# Point mutations in a minibinder against the lipoprotein Blc

Target, the gammaproteobacterial outer membrane lipoprotein Blc: MRSLFCLLCGLLLTACTGMADGIRPVTGFQLDRYLGTWYEIARLDHSFERGLEEVSASYSLRDDGGVRVINRGKQSNGSWREAEGKAYFVDKPDEARLKVSFFGPFYGGYNVIDLDPDYQLSLVTSYNHDYLWILSRSPNPPKAKVDALVAKARGLGFATDKLIWVKQPG

Starting design, a 64-residue minibinder: EEEVEIDMEEMKEKAEELAEKGTDEDIRQYAKNAFRYALYNGMSYESAEDALKGFEYFLKEALQ

Computed backbone of the complex, before any changes:
Amino acid sequence: MRSLFCLLCGLLLTACTGMADGIRPVTGFQLDRYLGTWYEIARLDHSFERGLEEVSASYSLRDDGGVRVINRGKQSNGSWREAEGKAYFVDKPDEARLKVSFFGPFYGGYNVIDLDPDYQLSLVTSYNHDYLWILSRSPNPPKAKVDALVAKARGLGFATDKLIWVKQPG
Amino acid sequence: EEEVEIDMEEMKEKAEELAEKGTDEDIRQYAKNAFRYALYNGMSYESAEDALKGFEYFLKEALQ
Repeated sequence: MRSLFCLLCGLLLTACTGMADGIRPVTGFQLDRYLGTWYEIARLDHSFERGLEEVSASYSLRDDGGVRVINRGKQSNGSWREAEGKAYFVDKPDEARLKVSFFGPFYGGYNVIDLDPDYQLSLVTSYNHDYLWILSRSPNPPKAKVDALVAKARGLGFATDKLIWVKQPG
Repeated sequence: EEEVEIDMEEMKEKAEELAEKGTDEDIRQYAKNAFRYALYNGMSYESAEDALKGFEYFLKEALQ
């Protein structure tokens, strides 16, 4: 016999075990500089964006102090998909550790683990090593900078050989 | 390693909203869509079922 009460206690404990190996959200994070549109350059693939190209995420402020998230992607037939979500800081707003939801009470992690001083390239993960995104202000960022982020992600234990490289215009 | 976390206060608030304003069909559709969404975004089947039981608990409480 399993009660919801017992499972809730167990779920809280398991959320922390997958992030120990030097993976930390960036500090000194300035949300106002992170707002706007980011292009997805690469991802570890999952069903919710499989096959999508020209993927972007746009961030803006919500009236409740959270972040509005608009994800867009182009399907293989040329039509666009769009999803609206909301994000909130898990702790303080100067740590880039957020939770994001696209449906009601269900939240995934959004952790910026590398961000250049000019807010042009962002390395994002979720709760574990299965999730990784390289986001850029430009759809065609400098290759040397992207290669440096891939090398960093590999050193942190991400399966960078499985990255899907997202087609972008230009 | 759970890829999705549940905000139980937000789930309770949603159950209360549906109890007050929702039809039986609205409630059924929400539960179905929430379950599909949870699985689509990486929650285990067992965890998604337990989440729905929590929603049903809050809904039952709100309907009293």

The target site centres on a loop, F102 to Y107, rich in aromatic side chains. Around it lie target strand residues K86, K99 and G108 and loop residues including S47, F48, Y127, N128 and Y131. The binder meets it mainly through its N-terminal loop and first two helices.

All structures and binding outcomes here are in silico predictions, not measurements. Each mutant is built on the running best, initially the starting design. Residues belong to the binder unless identified as the target's.

## 1. E to Q at position 3, E to M at position 10

This mutant is predicted to bind far more loosely than the starting design. Loop residue E3 originally rests on target Y131, near the like charge of target D130. E10, in helix 1, forms a salt bridge with target K86 and a hydrogen bond to target Y107. Methionine cannot replace that carboxylate, a plausible cost, but the mutant has no reliable pose and neither mutation is isolated.

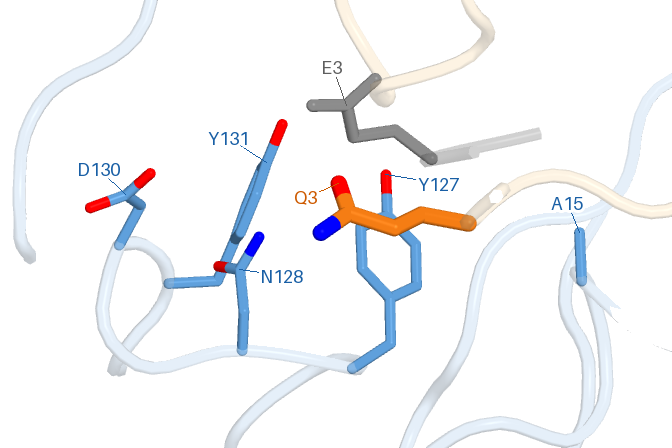
E to Q at position 3 near target D130 and Y131, with the old side chain gray, the new one orange and target residues blue. In every panel, a dashed line is a polar contact in that particular model; the text goes by what most predictions agree on, which may be fewer bonds.

## 2. E to L at positions 2 and 3

In this mutant, the binder's predicted hold on the target is weaker. Loop residue E2 only grazes target T14 and Y127, while E3 lies against target Y131. Leucine removes the like charge near target D130, yet the binder cannot be placed with confidence. The contacts leave the loss unexplained.

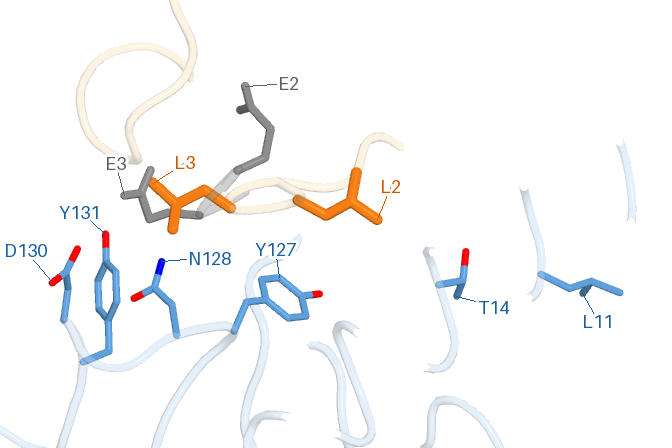
E to L at positions 2 and 3, with target Y127, D130 and Y131.

## 3. Y to F at position 30, A to I at position 51

These mutations are predicted to leave binding about unchanged, and are not kept. F30, in helix 2, retains the ring contact with target F103, and I51, in helix 3, reaches target F106 more fully than alanine. However, the pose shifts, separating Y37 from target F102 and A38 from target F106, and breaking Y40's hydrogen bond to the target S47 backbone. Gains and losses may cancel.

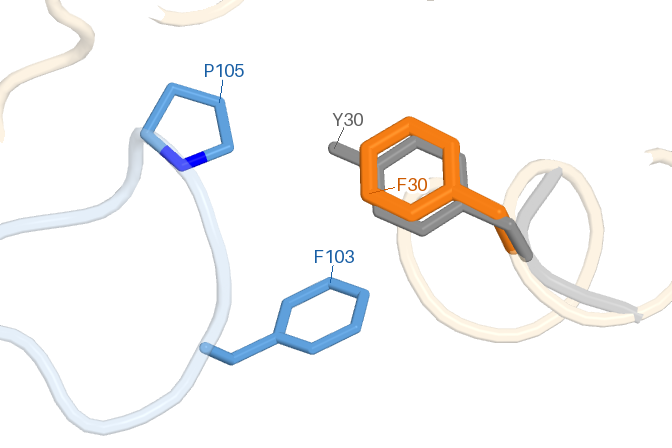
Y to F at position 30 near target F103 and P105, with the old binder laid onto the new pose.

## 4. E to F at position 10, N to E at position 33

With these mutations, the binder is expected to fall far short of the running best. No dependable pose emerges. Phenylalanine cannot form E10's salt bridge with target K86, and glutamate puts a charge on helix 2 where N33 touched target F103. Either could contribute.

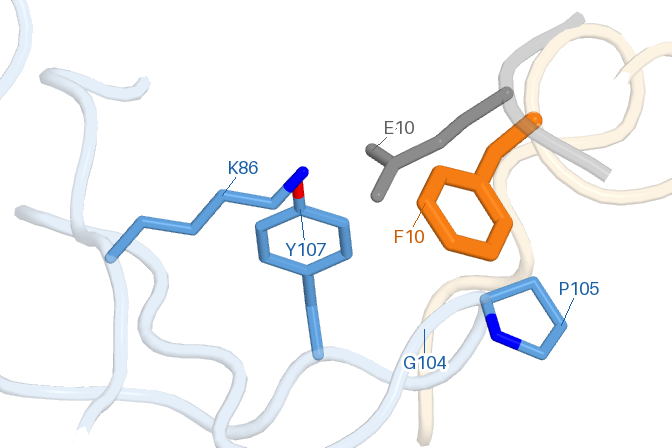
E to F at position 10, with target K86, P105 and Y107.

## 5. Y to D at position 37

This mutant is predicted to bind much more loosely. Y37, in helix 2, lies against target F102, F103 and F106 and hydrogen-bonds to the target F102 backbone. With aspartate, no convincing complex is found, probably because a short, charged side chain cannot cover this aromatic cluster.

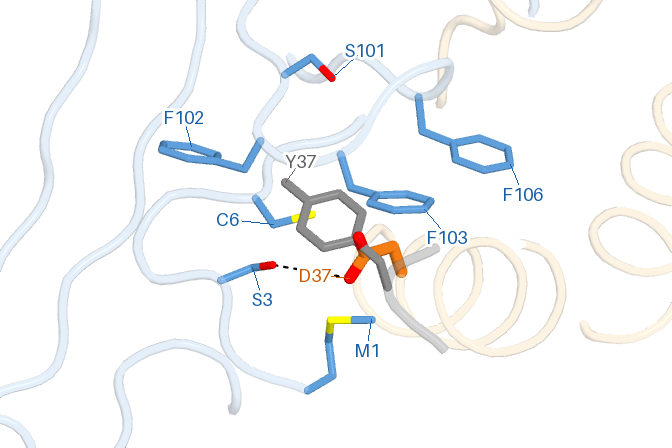
Y to D at position 37, with target F102, F103 and F106.

## 6. M to R at position 8, E to P at position 10

Here the computed hold on the target is far weaker, and the pose is uncertain. M8, in helix 1, has no consistent target contact to lose. Proline removes E10's polar bonds and may distort the helix. Every mutant replacing E10 so far fares badly, suggesting that the glutamate matters, although each carries a second mutation.

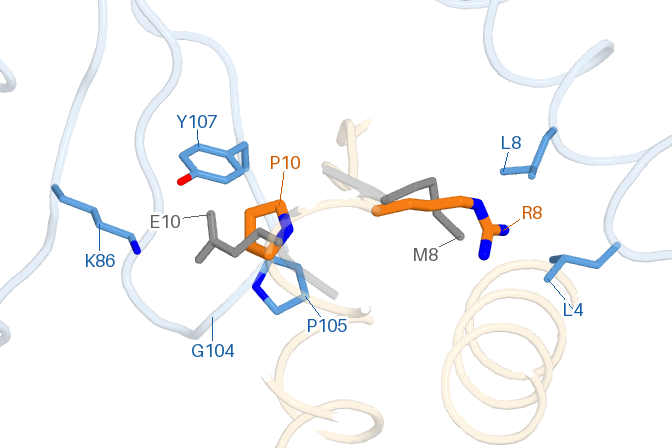
M to R at position 8 and E to P at position 10, laid onto the earlier pose near target K86 and Y107.

## 7. N to H at position 33, A to Y at position 38

This pair is predicted to weaken binding. In helix 2, N33 touches target F103 and A38 touches target F106. Tyrosine may be too bulky for alanine's place, but without a trustworthy pose the cause remains open.

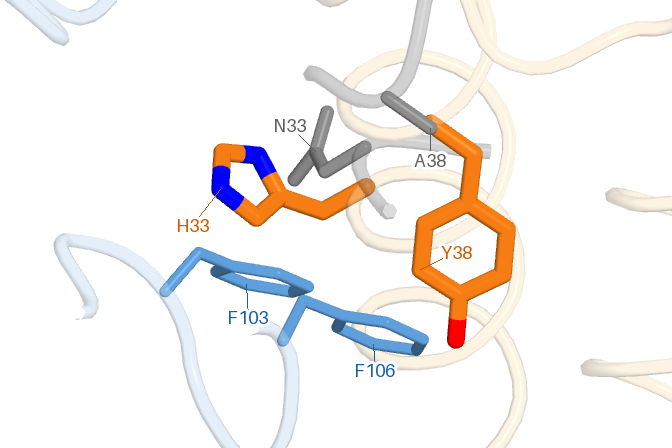
N to H at position 33 and A to Y at position 38, with target F103 and F106.

## 8. E to Q at position 1, E to P at position 3

With these mutations, the binder is predicted to outbind the running best, and both are carried forward. Q1 only brushes target Y127 and N128, whereas E1 rested on the latter. P3 keeps the contact with target Y131. Removing negative charge near target D130 may help, but earlier mutants with Q3 or L3 also removed it and fared worse, so the replacement or its partner mutation must matter too.

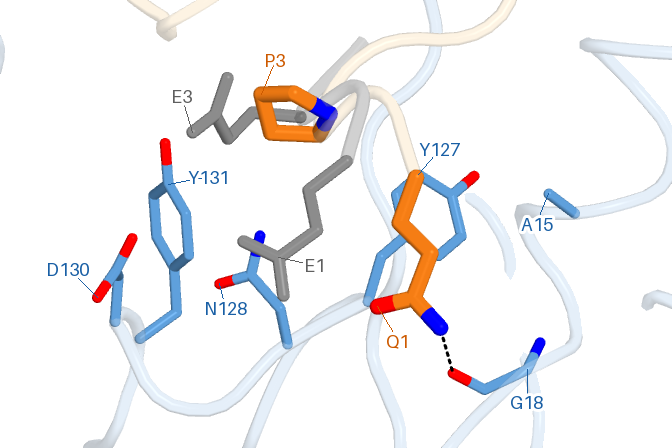
E to Q at position 1 and E to P at position 3, with target N128, D130 and Y131.

## 9. Y to D at position 40

This mutant is predicted to bind more tightly and becomes the running best. Position 40, in helix 2, hydrogen-bonds through its backbone to target S47 both before and after. The gain belongs to this single mutation, but the contacts do not reveal why.

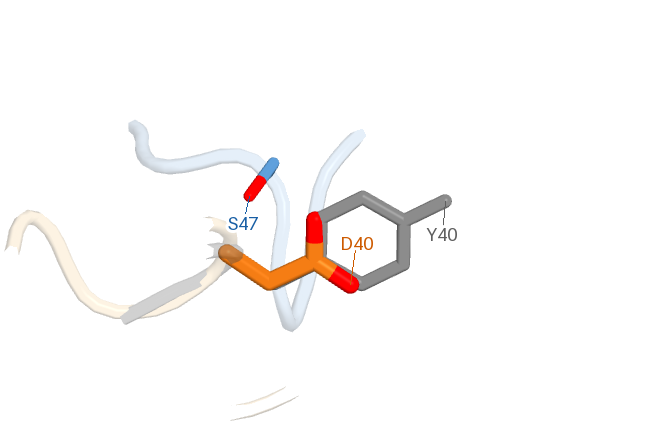
Y to D at position 40, beside target S47.

## 10. E to S at position 5, A to E at position 38

In this mutant, the modelled hold is weaker. Loop residue S5 keeps the backbone pairing with target Y107 and adds a hydrogen bond to that backbone. E38 presses on target F106, which A38 only skims in the running best. M11 gains contact with that ring, while M43 and A51 lose it. A carboxylate among these nonpolar groups may outweigh the added bond.

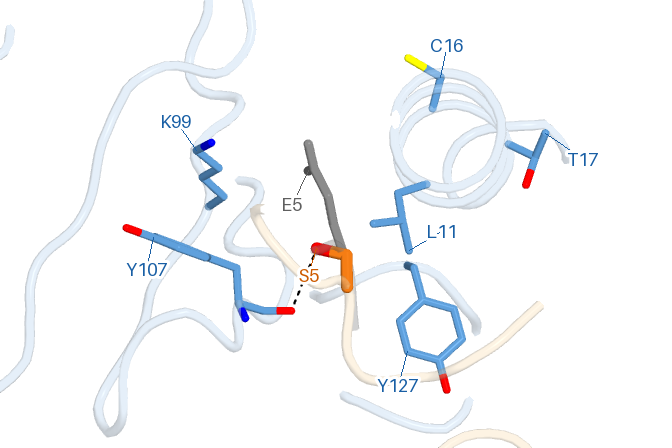
E to S at position 5, with target K99, Y107 and Y127.

## 11. E to Q at position 2, D to E at position 7

These loop mutations are predicted to weaken binding greatly. Q2 loses a marginal contact with target Y127. E7 preserves the backbone hydrogen bond with target P105 and the contact with target Y107, and forms a salt bridge with target K99 that D7 lacks in the running best. These contacts do not account for the drop.

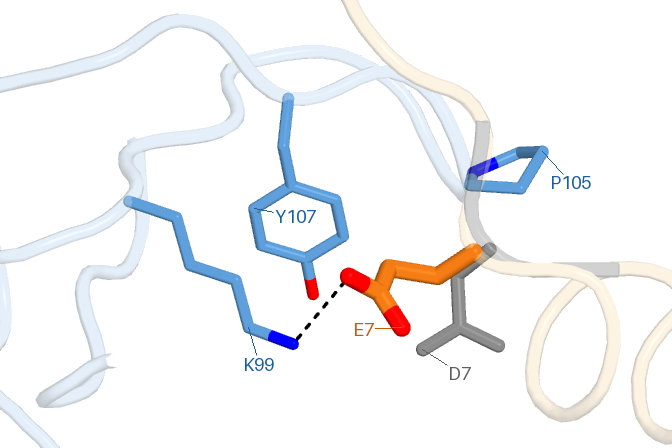
D to E at position 7, with target K99, P105 and Y107.

## 12. A to T at position 51

With this mutation, the binder is expected to roughly match the running best, which stays in place. Threonine touches target F106 from helix 3, as alanine does. Y30 gains a hydrogen bond to the target G104 backbone, while E10 loses contact with that glycine. Position 51 seems to tolerate a somewhat larger side chain.

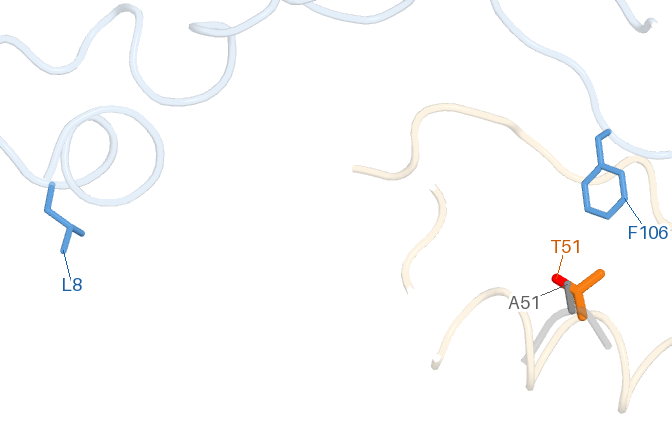
A to T at position 51, beside target F106.

## 13. P to A at position 3, V to L at position 4

This mutant is predicted to bind far more tightly, and both mutations are kept. A3 still touches target Y131, and L4, like valine, lies against target F106. Leucine may cover that ring better, or alanine may let the loop settle; the two effects are not separated. Y30 again gains, and E10 loses, contact with target G104, an exchange that brought no evident benefit in mutant 12.

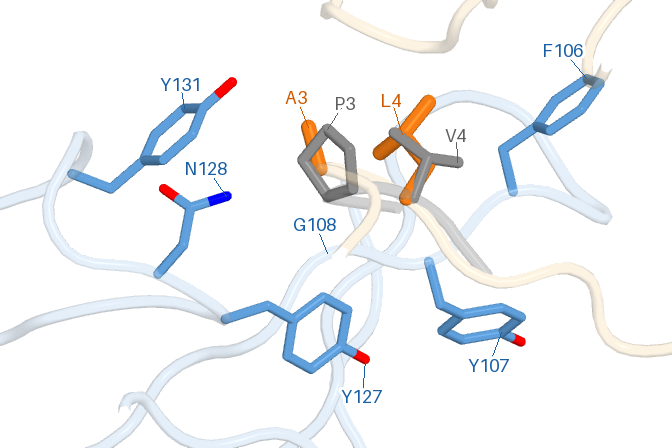
P to A at position 3 and V to L at position 4, with target F106, Y107 and Y131.

## 14. A to T at position 3, Y to W at position 37

Here the predicted hold on the target is weaker. T3 stays on target Y131, and W37 adds target F102 to its contacts with target F103 and F106. Q1 loses contact with target Y127. The N-terminal loop may be disturbed, or the larger ring may fit less well despite its reach.

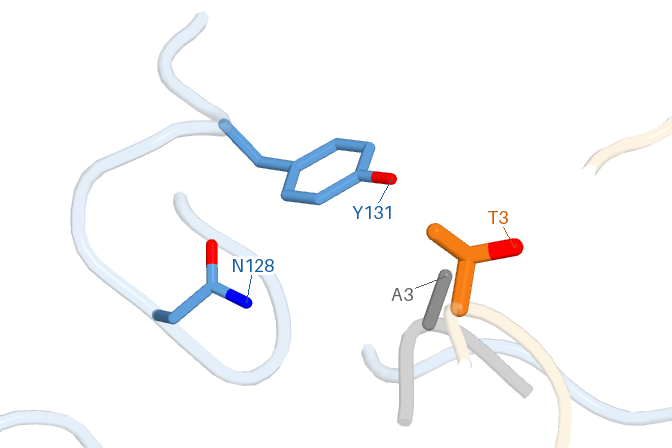
A to T at position 3, with target N128 and Y131.

## 15. M to E at position 11, A to L at position 34

This pair is computed to weaken binding. E11, in helix 1, still meets target P105 but brings a charge to its nonpolar ring. L34, in helix 2, keeps alanine's contacts with target F103 and F106 and adds target P105, while Y30 loses its hydrogen bond to target G104. Either charge or crowding could be responsible.

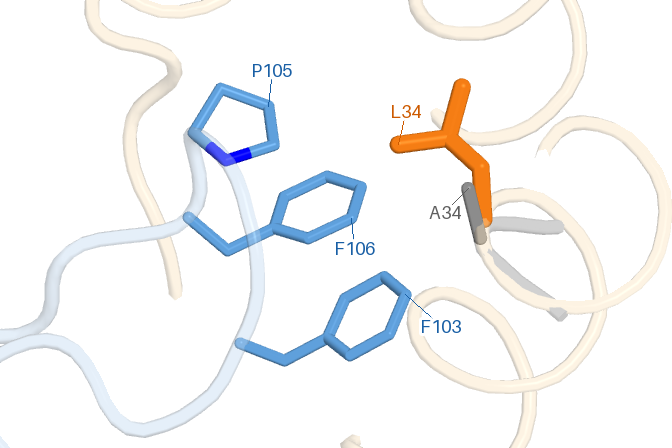
A to L at position 34 near target F103, P105 and F106, with the old binder laid onto the new pose.

## 16. L to V at position 4, M to W at position 43

With these mutations, the binder is predicted to underperform the running best by a wide margin. V4 touches target F106 and Y107. Loop residue W43 meets target F106 as methionine did, but A51 loses its contact there. Tryptophan may crowd out helix 3, and losing leucine may undo the earlier gain, though neither effect is isolated.

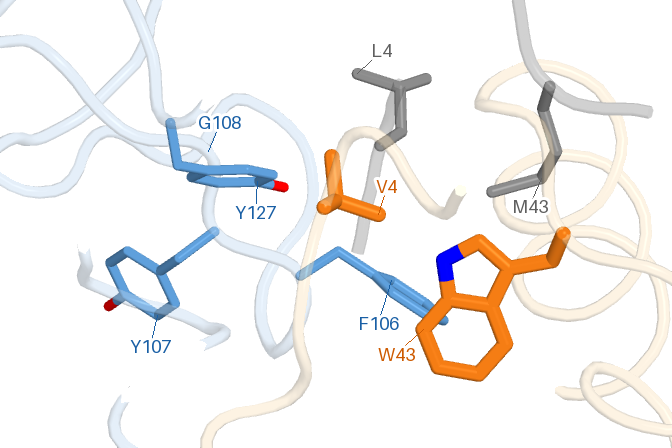
L to V at position 4 and M to W at position 43, with target F106 and Y107.

## The final design and what the target favors

Mutant 13 is the best overall, with a confidently modelled interface and far stronger predicted binding than the start. It differs from the start at Q1, A3, L4 and D40.

Final sequence: QEALEIDMEEMKEKAEELAEKGTDEDIRQYAKNAFRYALDNGMSYESAEDALKGFEYFLKEALQ

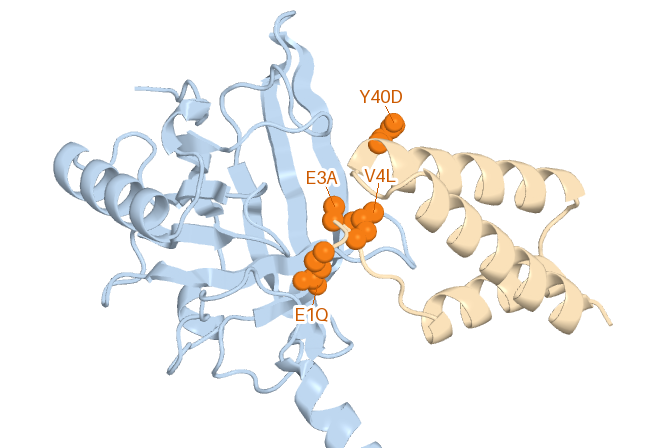
The final complex, with the target pale blue, the binder pale orange and side chains that differ from the start as orange spheres.

The predictions favor a closely fitted, largely nonpolar cover for the target's aromatic loop. L4, I6, A34, Y37, A38, M43 and A51 surround target F106, while Y30, N33, A34 and Y37 meet target F103, and M11 rests on target P105. Polar contacts border this core: the backbones of E5 and D7 pair with target Y107 and P105, and the acidic side chains of D7 and E10 bridge to target K99 and K86, respectively.

Single mutations support tyrosine over aspartate at position 37 and the reverse at position 40. Paired mutations more tentatively favor alanine at 3 with leucine at 4, aspartate at 7 and glutamate at 10. They argue against bulky residues at 34 and 38, tryptophan at 37 or 43, and acidic residues at 11 or 38, which face nonpolar rings. An added contact alone does not reliably improve predicted binding.